Side-chain substitutions in an antibody Fv modeled against a GspE N-terminal domain

The starting design was an antibody Fv that sat on its target, a bacterial type II secretion GspE N-terminal domain-containing protein, mainly through its heavy-chain loops. All structures were modeled, and every effect on binding is a prediction rather than a measurement.

Target sequence: MAIEEYEKRFGAIAVEQGYISLEQLLEAMKVQVTEDIEQKKHRPIGQILFELGYMSDSQIEEVLDLVVPKNG

Starting design: VH: QVQLVQSGAEVKKPGASVKVSCKVSGYTFRHLIIHWVRQAPGKGLEWMGGFWARRGDAIYAQKFQGRVTMTEDTSTDTAYMELSSLRSEDTAVYYCATADPWFLPFPNLEPWGRGTLVTVSS VL: QSALTQPPSASGSPGQSVTISCTGTSSNVLDDYGLSWYQQHPGKAPKLMIYEASNRPSGVPDRFSGSKSGNTASLTVSGLQAEDEADYYCSSHLDGPITPVFGTGTKVTVL

Predicted complex (target, then binder):
Amino acid sequence: MAIEEYEKRFGAIAVEQGYISLEQLLEAMKVQVTEDIEQKKHRPIGQILFELGYMSDSQIEEVLDLVVPKNG
Amino acid sequence: QVQLVQSGAEVKKPGASVKVSCKVSGYTFRHLIIHWVRQAPGKGLEWMGGFWARRGDAIYAQKFQGRVTMTEDTSTDTAYMELSSLRSEDTAVYYCATADPWFLPFPNLEPWGRGTLVTVSS
Amino acid sequence: QSALTQPPSASGSPGQSVTISCTGTSSNVLDDYGLSWYQQHPGKAPKLMIYEASNRPSGVPDRFSGSKSGNTASLTVSGLQAEDEADYYCSSHLDGPITPVFGTGTKVTVL
Repeated sequence: MAIEEYEKRFGAIAVEQGYISLEQLLEAMKVQVTEDIEQKKHRPIGQILFELGYMSDSQIEEVLDLVVPKNG
Repeated sequence: QVQLVQSGAEVKKPGASVKVSCKVSGYTFRHLIIHWVRQAPGKGLEWMGGFWARRGDAIYAQKFQGRVTMTEDTSTDTAYMELSSLRSEDTAVYYCATADPWFLPFPNLEPWGRGTLVTVSS
Repeated sequence: QSALTQPPSASGSPGQSVTISCTGTSSNVLDDYGLSWYQQHPGKAPKLMIYEASNRPSGVPDRFSGSKSGNTASLTVSGLQAEDEADYYCSSHLDGPITPVFGTGTKVTVL
């Protein structure tokens, strides 16, 4: 799975599950793009959402389980 | 800081089993995948499988299916790898290494244990 | 399963650069995500040098750089020092998000 595909699925699933709003996802994406441009660094979208306080430990884990199938 | 402490070297006869331990300290064990990677003398790194602590299950490399079991003891934050029906080609250094997939589905392996030499000889 | 292909050896003189290739297969095509490089000195555990194709962990000198073009990754070690003499392994994933596969390994010799 490519990183772009993973990041898209993570965000979409988090919104679909009701854990974040589309507005919160867009805010986190703005942070991510800003860091890519200014710091030449990339934080995963789930890390940004967690550190902004928009997702809990268990919500991160549930979304990851949906993005990453148990068999692989 | 994360530390991985592996059990000591072992000498086994063909047909026996070996169980290697890997104690994790300085990090949240539940977040980790504990990978097991072996290296025969003069050879490359060979992934054997990984135990995902949060999910409580393992994924094994096809080559080792049926001979390897990966388990854990959450009360001691210790992972185990048991390899059965040992043969001389199983002589290798067995490493545990950790990955933290909590934010990433394809995490790198860091840190690594120092390795456990298992010698299979008659 | 399938190993990623690396040259068995590479060499350079102190101060020179060496580049090591790592080629994926049709069934294990490289991407940036999950592409890592490990350094291993004799008798020691592997150490992570590059992750996500080109990122360096804290404490790894900037003379180590990684890149990827198509289905081939490259590790370049510039300004070679004696301590860079080691085995180097690339790693990627199989068709699955948490199943690493290693390259065949490259022994780097500093002349």

Binder residues carry H: (heavy) or L: (light) and are numbered sequentially along each chain, not by an antibody scheme; unprefixed residues belong to the target. H:Arg30, H:Arg54 and H:Arg55 formed salt bridges with the helical acids Glu61 and Asp65, while H:Trp52 and H:Asp57 met the C-terminal tail. CDR-H3 lay across a largely nonpolar surface including Tyr6, Phe50 and Ile60, and the light chain touched Ile3 and Val68. This Fv was the first working design, the best so far, from which each round was made and against which it was compared.

Round 1 changed H:Pro105, which rested on Tyr6 and Val68, to Leu, and L:Tyr33, which rested on Ile3, to Arg. The pair was computed to be neutral and was not kept. The variant could not be placed reliably, so its contacts were unknown.

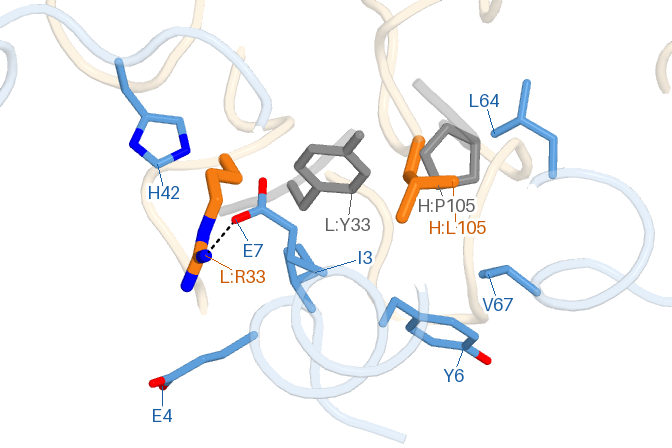
L:Tyr33 to Arg and H:Pro105 to Leu near target Ile3, Tyr6 and His42, with old side chains gray, new ones orange and target residues blue. Only one of the repeated predictions is pictured each time, with dashes for its possible hydrogen bonds; the discussion ignores those that don't recur across predictions.

Round 2 combined H:Asp57 to Lys with H:Phe103 to Met. The aspartate had paired with Lys70; the phenylalanine had packed against Gly46, Gln47 and Phe50, its backbone hydrogen-bonded to Tyr6. The computed effect was unfavorable, and both were dropped. No dependable pose emerged, but placing lysine opposite lysine and removing a flat ring were both plausible costs.

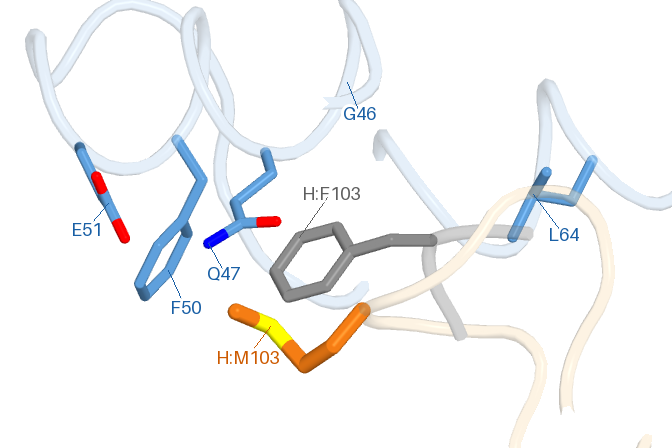
H:Phe103 to Met beside target Gly46, Gln47 and Phe50.

In round 3, H:Trp102, which covered Phe50, Asp57 and Ile60, became Arg, and L:Asn55, which had no stable contact, became Gln. This was computed to be favorable and became the working design. H:Arg102 formed a salt bridge with target Asp57, while L:Gln55 remained unengaged and the H:Asp57 bridge to Lys70 disappeared. A charged partner for target Asp57 was the likelier source of the gain, although it was not tested alone.

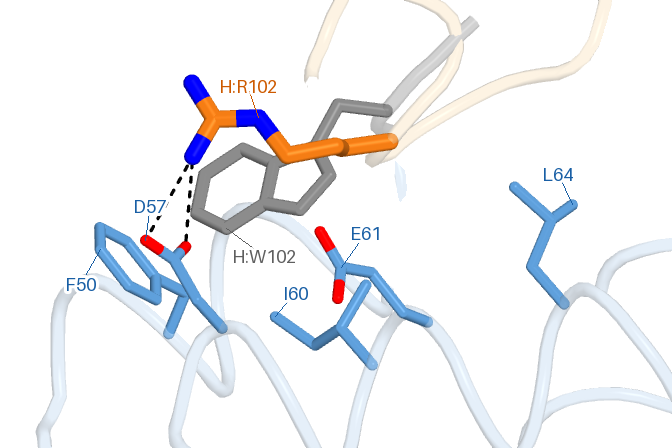
H:Trp102 to Arg beside target Phe50, Asp57 and Ile60.

Round 4 substituted Lys for both H:Arg30, the partner of Glu61, and L:Tyr33, now against Ile3 and His42. The pair was computed to be strongly unfavorable and was discarded. Its pose was uncertain. Lysine retains the charge of arginine but not its two-pronged hydrogen bonding, and lacks the ring of tyrosine; either difference could have mattered.

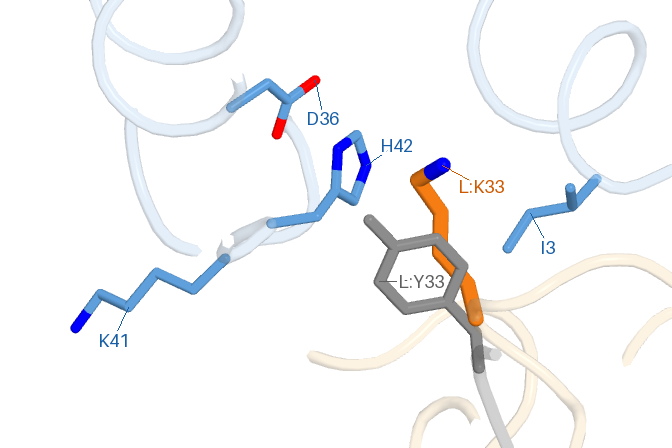
L:Tyr33 to Lys near target Ile3, Lys41 and His42.

Round 5 made four substitutions: H:Arg55 to Thr, H:Pro101 to Arg, H:Pro105 to Gly and L:Asp31 to Met. The arginine had bound Asp65 and the Val68 backbone, H:Pro105 had lain on Tyr6, and H:Pro101 and L:Asp31 had grazed Leu64 and Ile3, respectively. The set was rejected as strongly unfavorable in the computation. Without a reliable pose the cause stayed open, though threonine could not have reproduced the salt bridge.

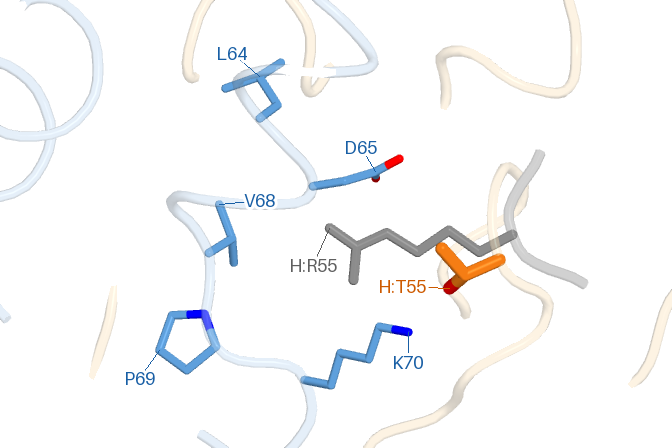
H:Arg55 to Thr near target Asp65, Val68 and Lys70.

Round 6 changed H:His31, lightly touching Asp57 and Glu61, to Gly, and L:Leu94, without lasting contact, to Lys. These were computed to be unfavorable and were set aside. Neither new residue engaged the target, and H:Arg55 lost its bridge to Asp65. That indirect loss may have been responsible.

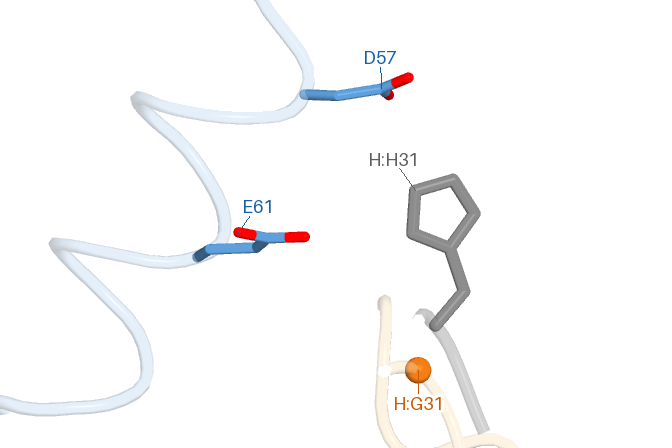
H:His31 to Gly near target Asp57 and Glu61.

Round 7 introduced H:Phe106 to Val, L:Asp31 to Asn, L:Tyr33 to Arg and L:Pro97 to Asp. The original residues had, in order, packed on Ala2 and Ile3, brushed Ile3, leaned on Ile3 and His42, and covered Val68. An unfavorable result was computed, and none was retained. The model gave no trustworthy placement; smaller or charged side chains may have suited these mostly nonpolar partners poorly.

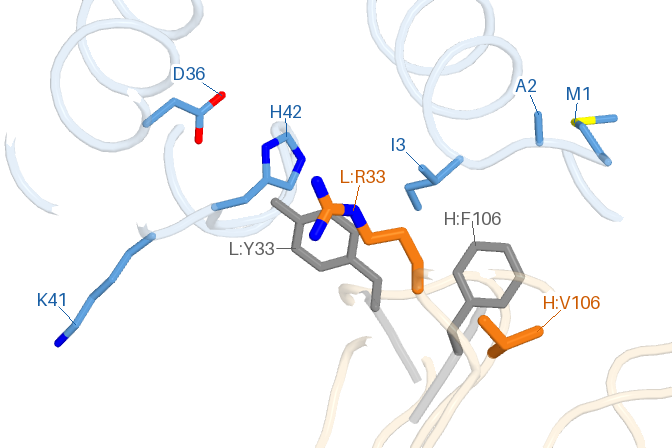
L:Tyr33 to Arg and H:Phe106 to Val near target Ala2, Ile3 and His42.

In round 8, H:Leu104, by now without steady contact, became Trp, and L:Pro97, on Val68, became Met. The computed effect was neutral, so the working design stood. H:Trp104 reached Ile3, His42 and Pro44, L:Met97 touched Met1, Tyr6 and Val68, and L:Gly96 made a backbone hydrogen bond with Gly72. However, H:Arg55 released the Val68 backbone, perhaps offsetting the added packing.

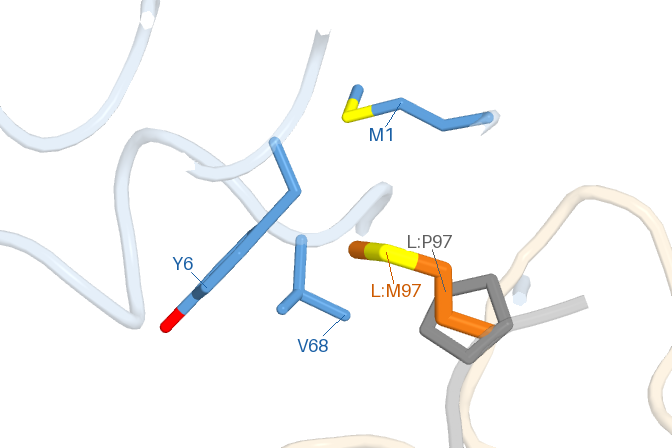
L:Pro97 to Met beside target Met1, Tyr6 and Val68.

Round 9 comprised H:Arg102 to Phe, H:Pro107 to Gly, L:Tyr33 to Arg and L:His93 to Phe. H:Arg102 had bridged to Asp57 and L:Tyr33 had touched Ile3 and His42; the other two had no persistent contacts. The combination was computed to be unfavorable and went no further. H:Phe102 packed on Asp57 and Ile60, L:Arg33 on Ile3, Glu4 and His42, and L:Phe93 on Ile3, while H:Gly107 stayed clear. Leaving Asp57 without a salt bridge may have outweighed this packing.

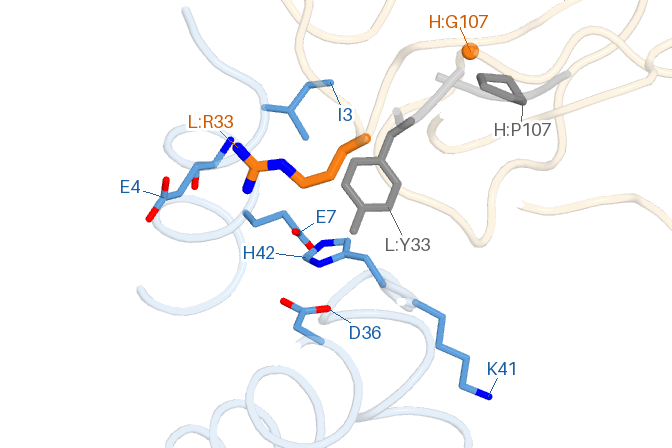
L:Tyr33 to Arg and H:Pro107 to Gly, with target Ile3, Glu4 and His42.

Round 10 changed H:Phe103, on Gln47 and Phe50, to Thr, and H:Phe106, on Ala2 and Ile3, to Val. The pair, computed to be unfavorable, was abandoned. Its placement was unresolved, but short branched side chains probably could not cover the same surface as two rings.

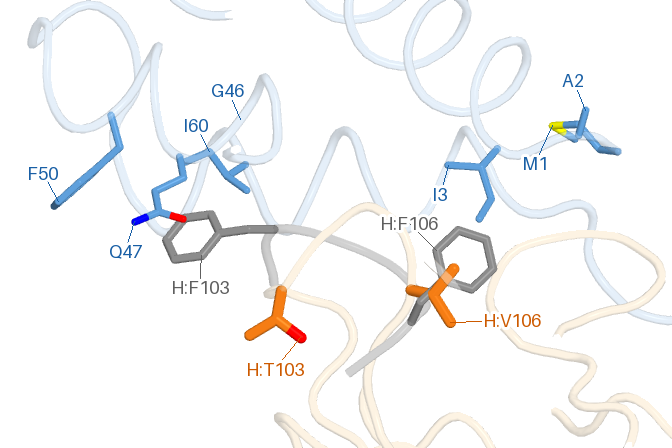
H:Phe103 to Thr and H:Phe106 to Val near target Ala2, Ile3, Gln47 and Phe50.

Round 11 joined H:His31 to Lys, H:Pro101 to Ala, H:Arg102 to Leu and L:Ile98 to Trp. The histidine had skimmed Asp57 and Glu61, the proline had skimmed Leu64, the arginine had paired with Asp57, and the isoleucine had been unengaged. Together they were computed to be strongly favorable, and all four entered the working design. H:Lys31 took over the Asp57 salt bridge, and H:Leu102 packed against Asp57 and Ile60. H:Ala101 and L:Trp98 only brushed Leu64 and Val68, respectively. Elsewhere, H:Ala58, H:Leu104 and H:Pro105 gained contacts, while H:Arg55 lost its packing on Asp65. Unlike round 9, this arrangement supplied both a charge and nonpolar cover, a plausible explanation although no substitution was isolated.

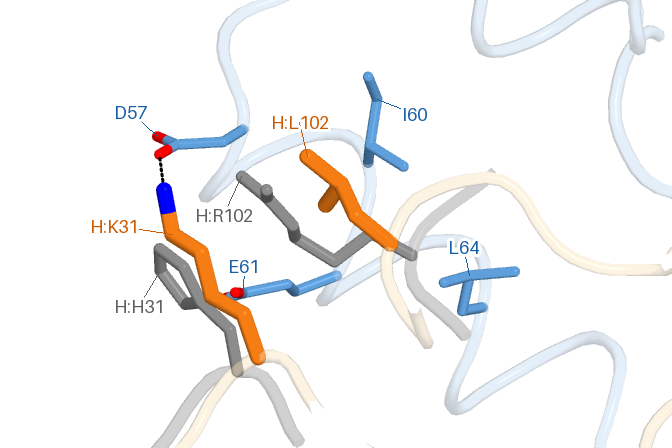
H:Arg102 to Leu and H:His31 to Lys beside target Asp57, Ile60 and Glu61.

Round 12 changed only H:Arg55, to Trp. The arginine had bridged to Asp65, hydrogen-bonded along the backbone of Val68, Pro69 and Lys70, and packed on Lys70. The substitution was computed to be strongly unfavorable and was rejected. No reliable pose was found; a rigid, uncharged ring presumably could not serve both the acid and the tail.

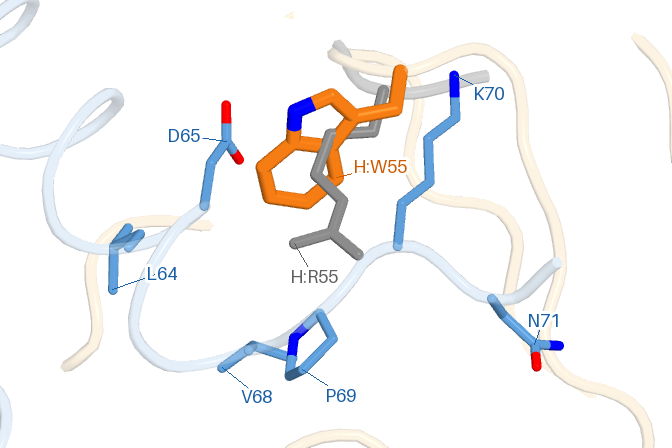
H:Arg55 to Trp, overlaid on the earlier design's pose, near target Asp65, Val68, Pro69 and Lys70.

Round 13 changed H:Pro107, which had no stable target contact, to Thr. The computed effect was strongly favorable, and this became the working design. The threonine made no steady contact either. H:Phe106 gained packing on Leu64, L:His93 on Ala2 and L:Pro97 on Val68, while H:Ala58, H:Leu104 and H:Pro105 lost contacts with Asn71, Leu64 and Tyr6, respectively. Threonine may have let CDR-H3 settle differently, though the contacts did not explain the size of the gain.

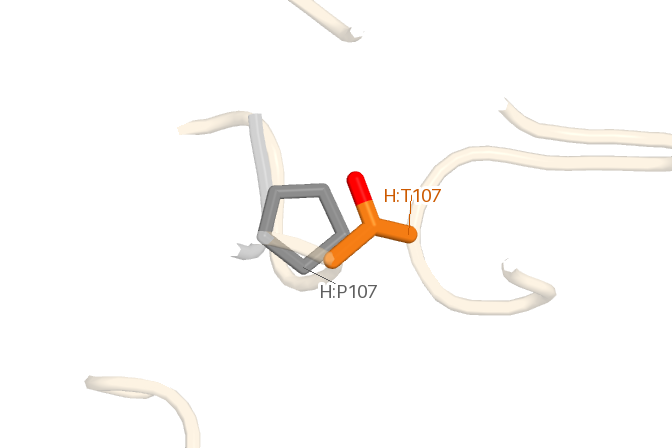
H:Pro107 to Thr, with no target residue near enough to be drawn.

Round 14 paired H:Arg54 to Lys with H:Phe103 to Gln. The arginine had bridged Glu61 and Asp65, and the ring had lain on Gly46, Gln47 and Phe50. Computed to be strongly unfavorable, the pair was discarded. H:Lys54 bridged Glu62 and Asp65 instead, and H:Gln103 merely grazed Pro44, Gln47 and Leu64. Some contacts appeared elsewhere, but the light chain lost packing on His42 and a hydrogen bond to Gln32. Losing the ring was a likely cost, consistent with rounds 2 and 10, but the lysine may have contributed.

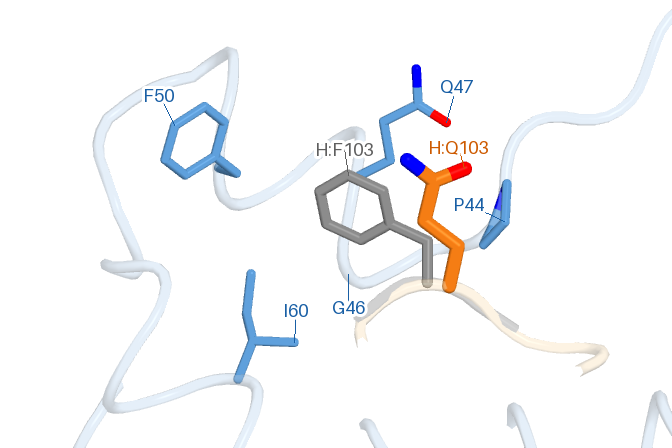
H:Phe103 to Gln beside target Pro44, Gln47 and Phe50.

Round 15 changed H:Arg55, still holding Asp65 and the tail, to Gln. This was computed to be strongly unfavorable and was not adopted. Glutamine kept only a hydrogen bond to Asp65, and H:Trp52 came off Val68 amid other packing shifts. As with threonine and tryptophan, the position seemed to need the charge and reach of arginine.

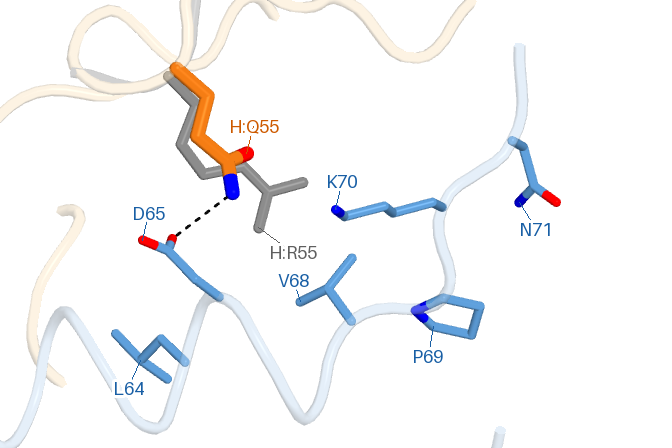
H:Arg55 to Gln near target Asp65, Val68, Pro69 and Lys70.

The best design was that of round 13, computed to be far more favorable than the start, with a confidently modeled interface. It carried H:His31 to Lys, H:Pro101 to Ala, H:Trp102 to Leu, H:Pro107 to Thr, L:Asn55 to Gln and L:Ile98 to Trp.

Final design: VH: QVQLVQSGAEVKKPGASVKVSCKVSGYTFRKLIIHWVRQAPGKGLEWMGGFWARRGDAIYAQKFQGRVTMTEDTSTDTAYMELSSLRSEDTAVYYCATADALFLPFTNLEPWGRGTLVTVSS VL: QSALTQPPSASGSPGQSVTISCTGTSSNVLDDYGLSWYQQHPGKAPKLMIYEASQRPSGVPDRFSGSKSGNTASLTVSGLQAEDEADYYCSSHLDGPWTPVFGTGTKVTVL

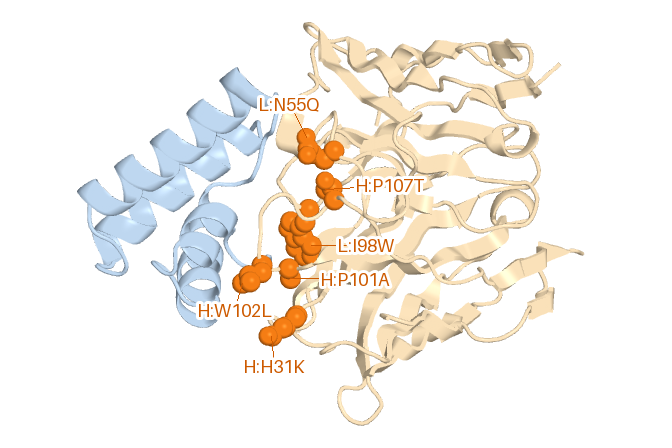
The final complex, with the target pale blue, the binder pale orange and side chains that differ from the start as orange spheres.

Overall, the predictions favored positive side chains along the target's acidic helix: H:Lys31 for Asp57, H:Arg30 and H:Arg54 for Glu61, and, most clearly, H:Arg55 for Asp65 and the tail backbone. Alongside these they favored nonpolar cover, with H:Leu102 on Ile60, H:Phe103 on Gly46, Gln47 and Phe50, H:Phe106 on Leu64, and L:Tyr33 on Ile3 and His42. Threonine was preferred to proline at H:107, away from the contact surface. The predictions argued against replacing H:Arg55 and, less firmly because the substitutions came in groups, against swapping interface arginines for lysine, removing either CDR-H3 phenylalanine, or leaving target Asp57 without a positive partner.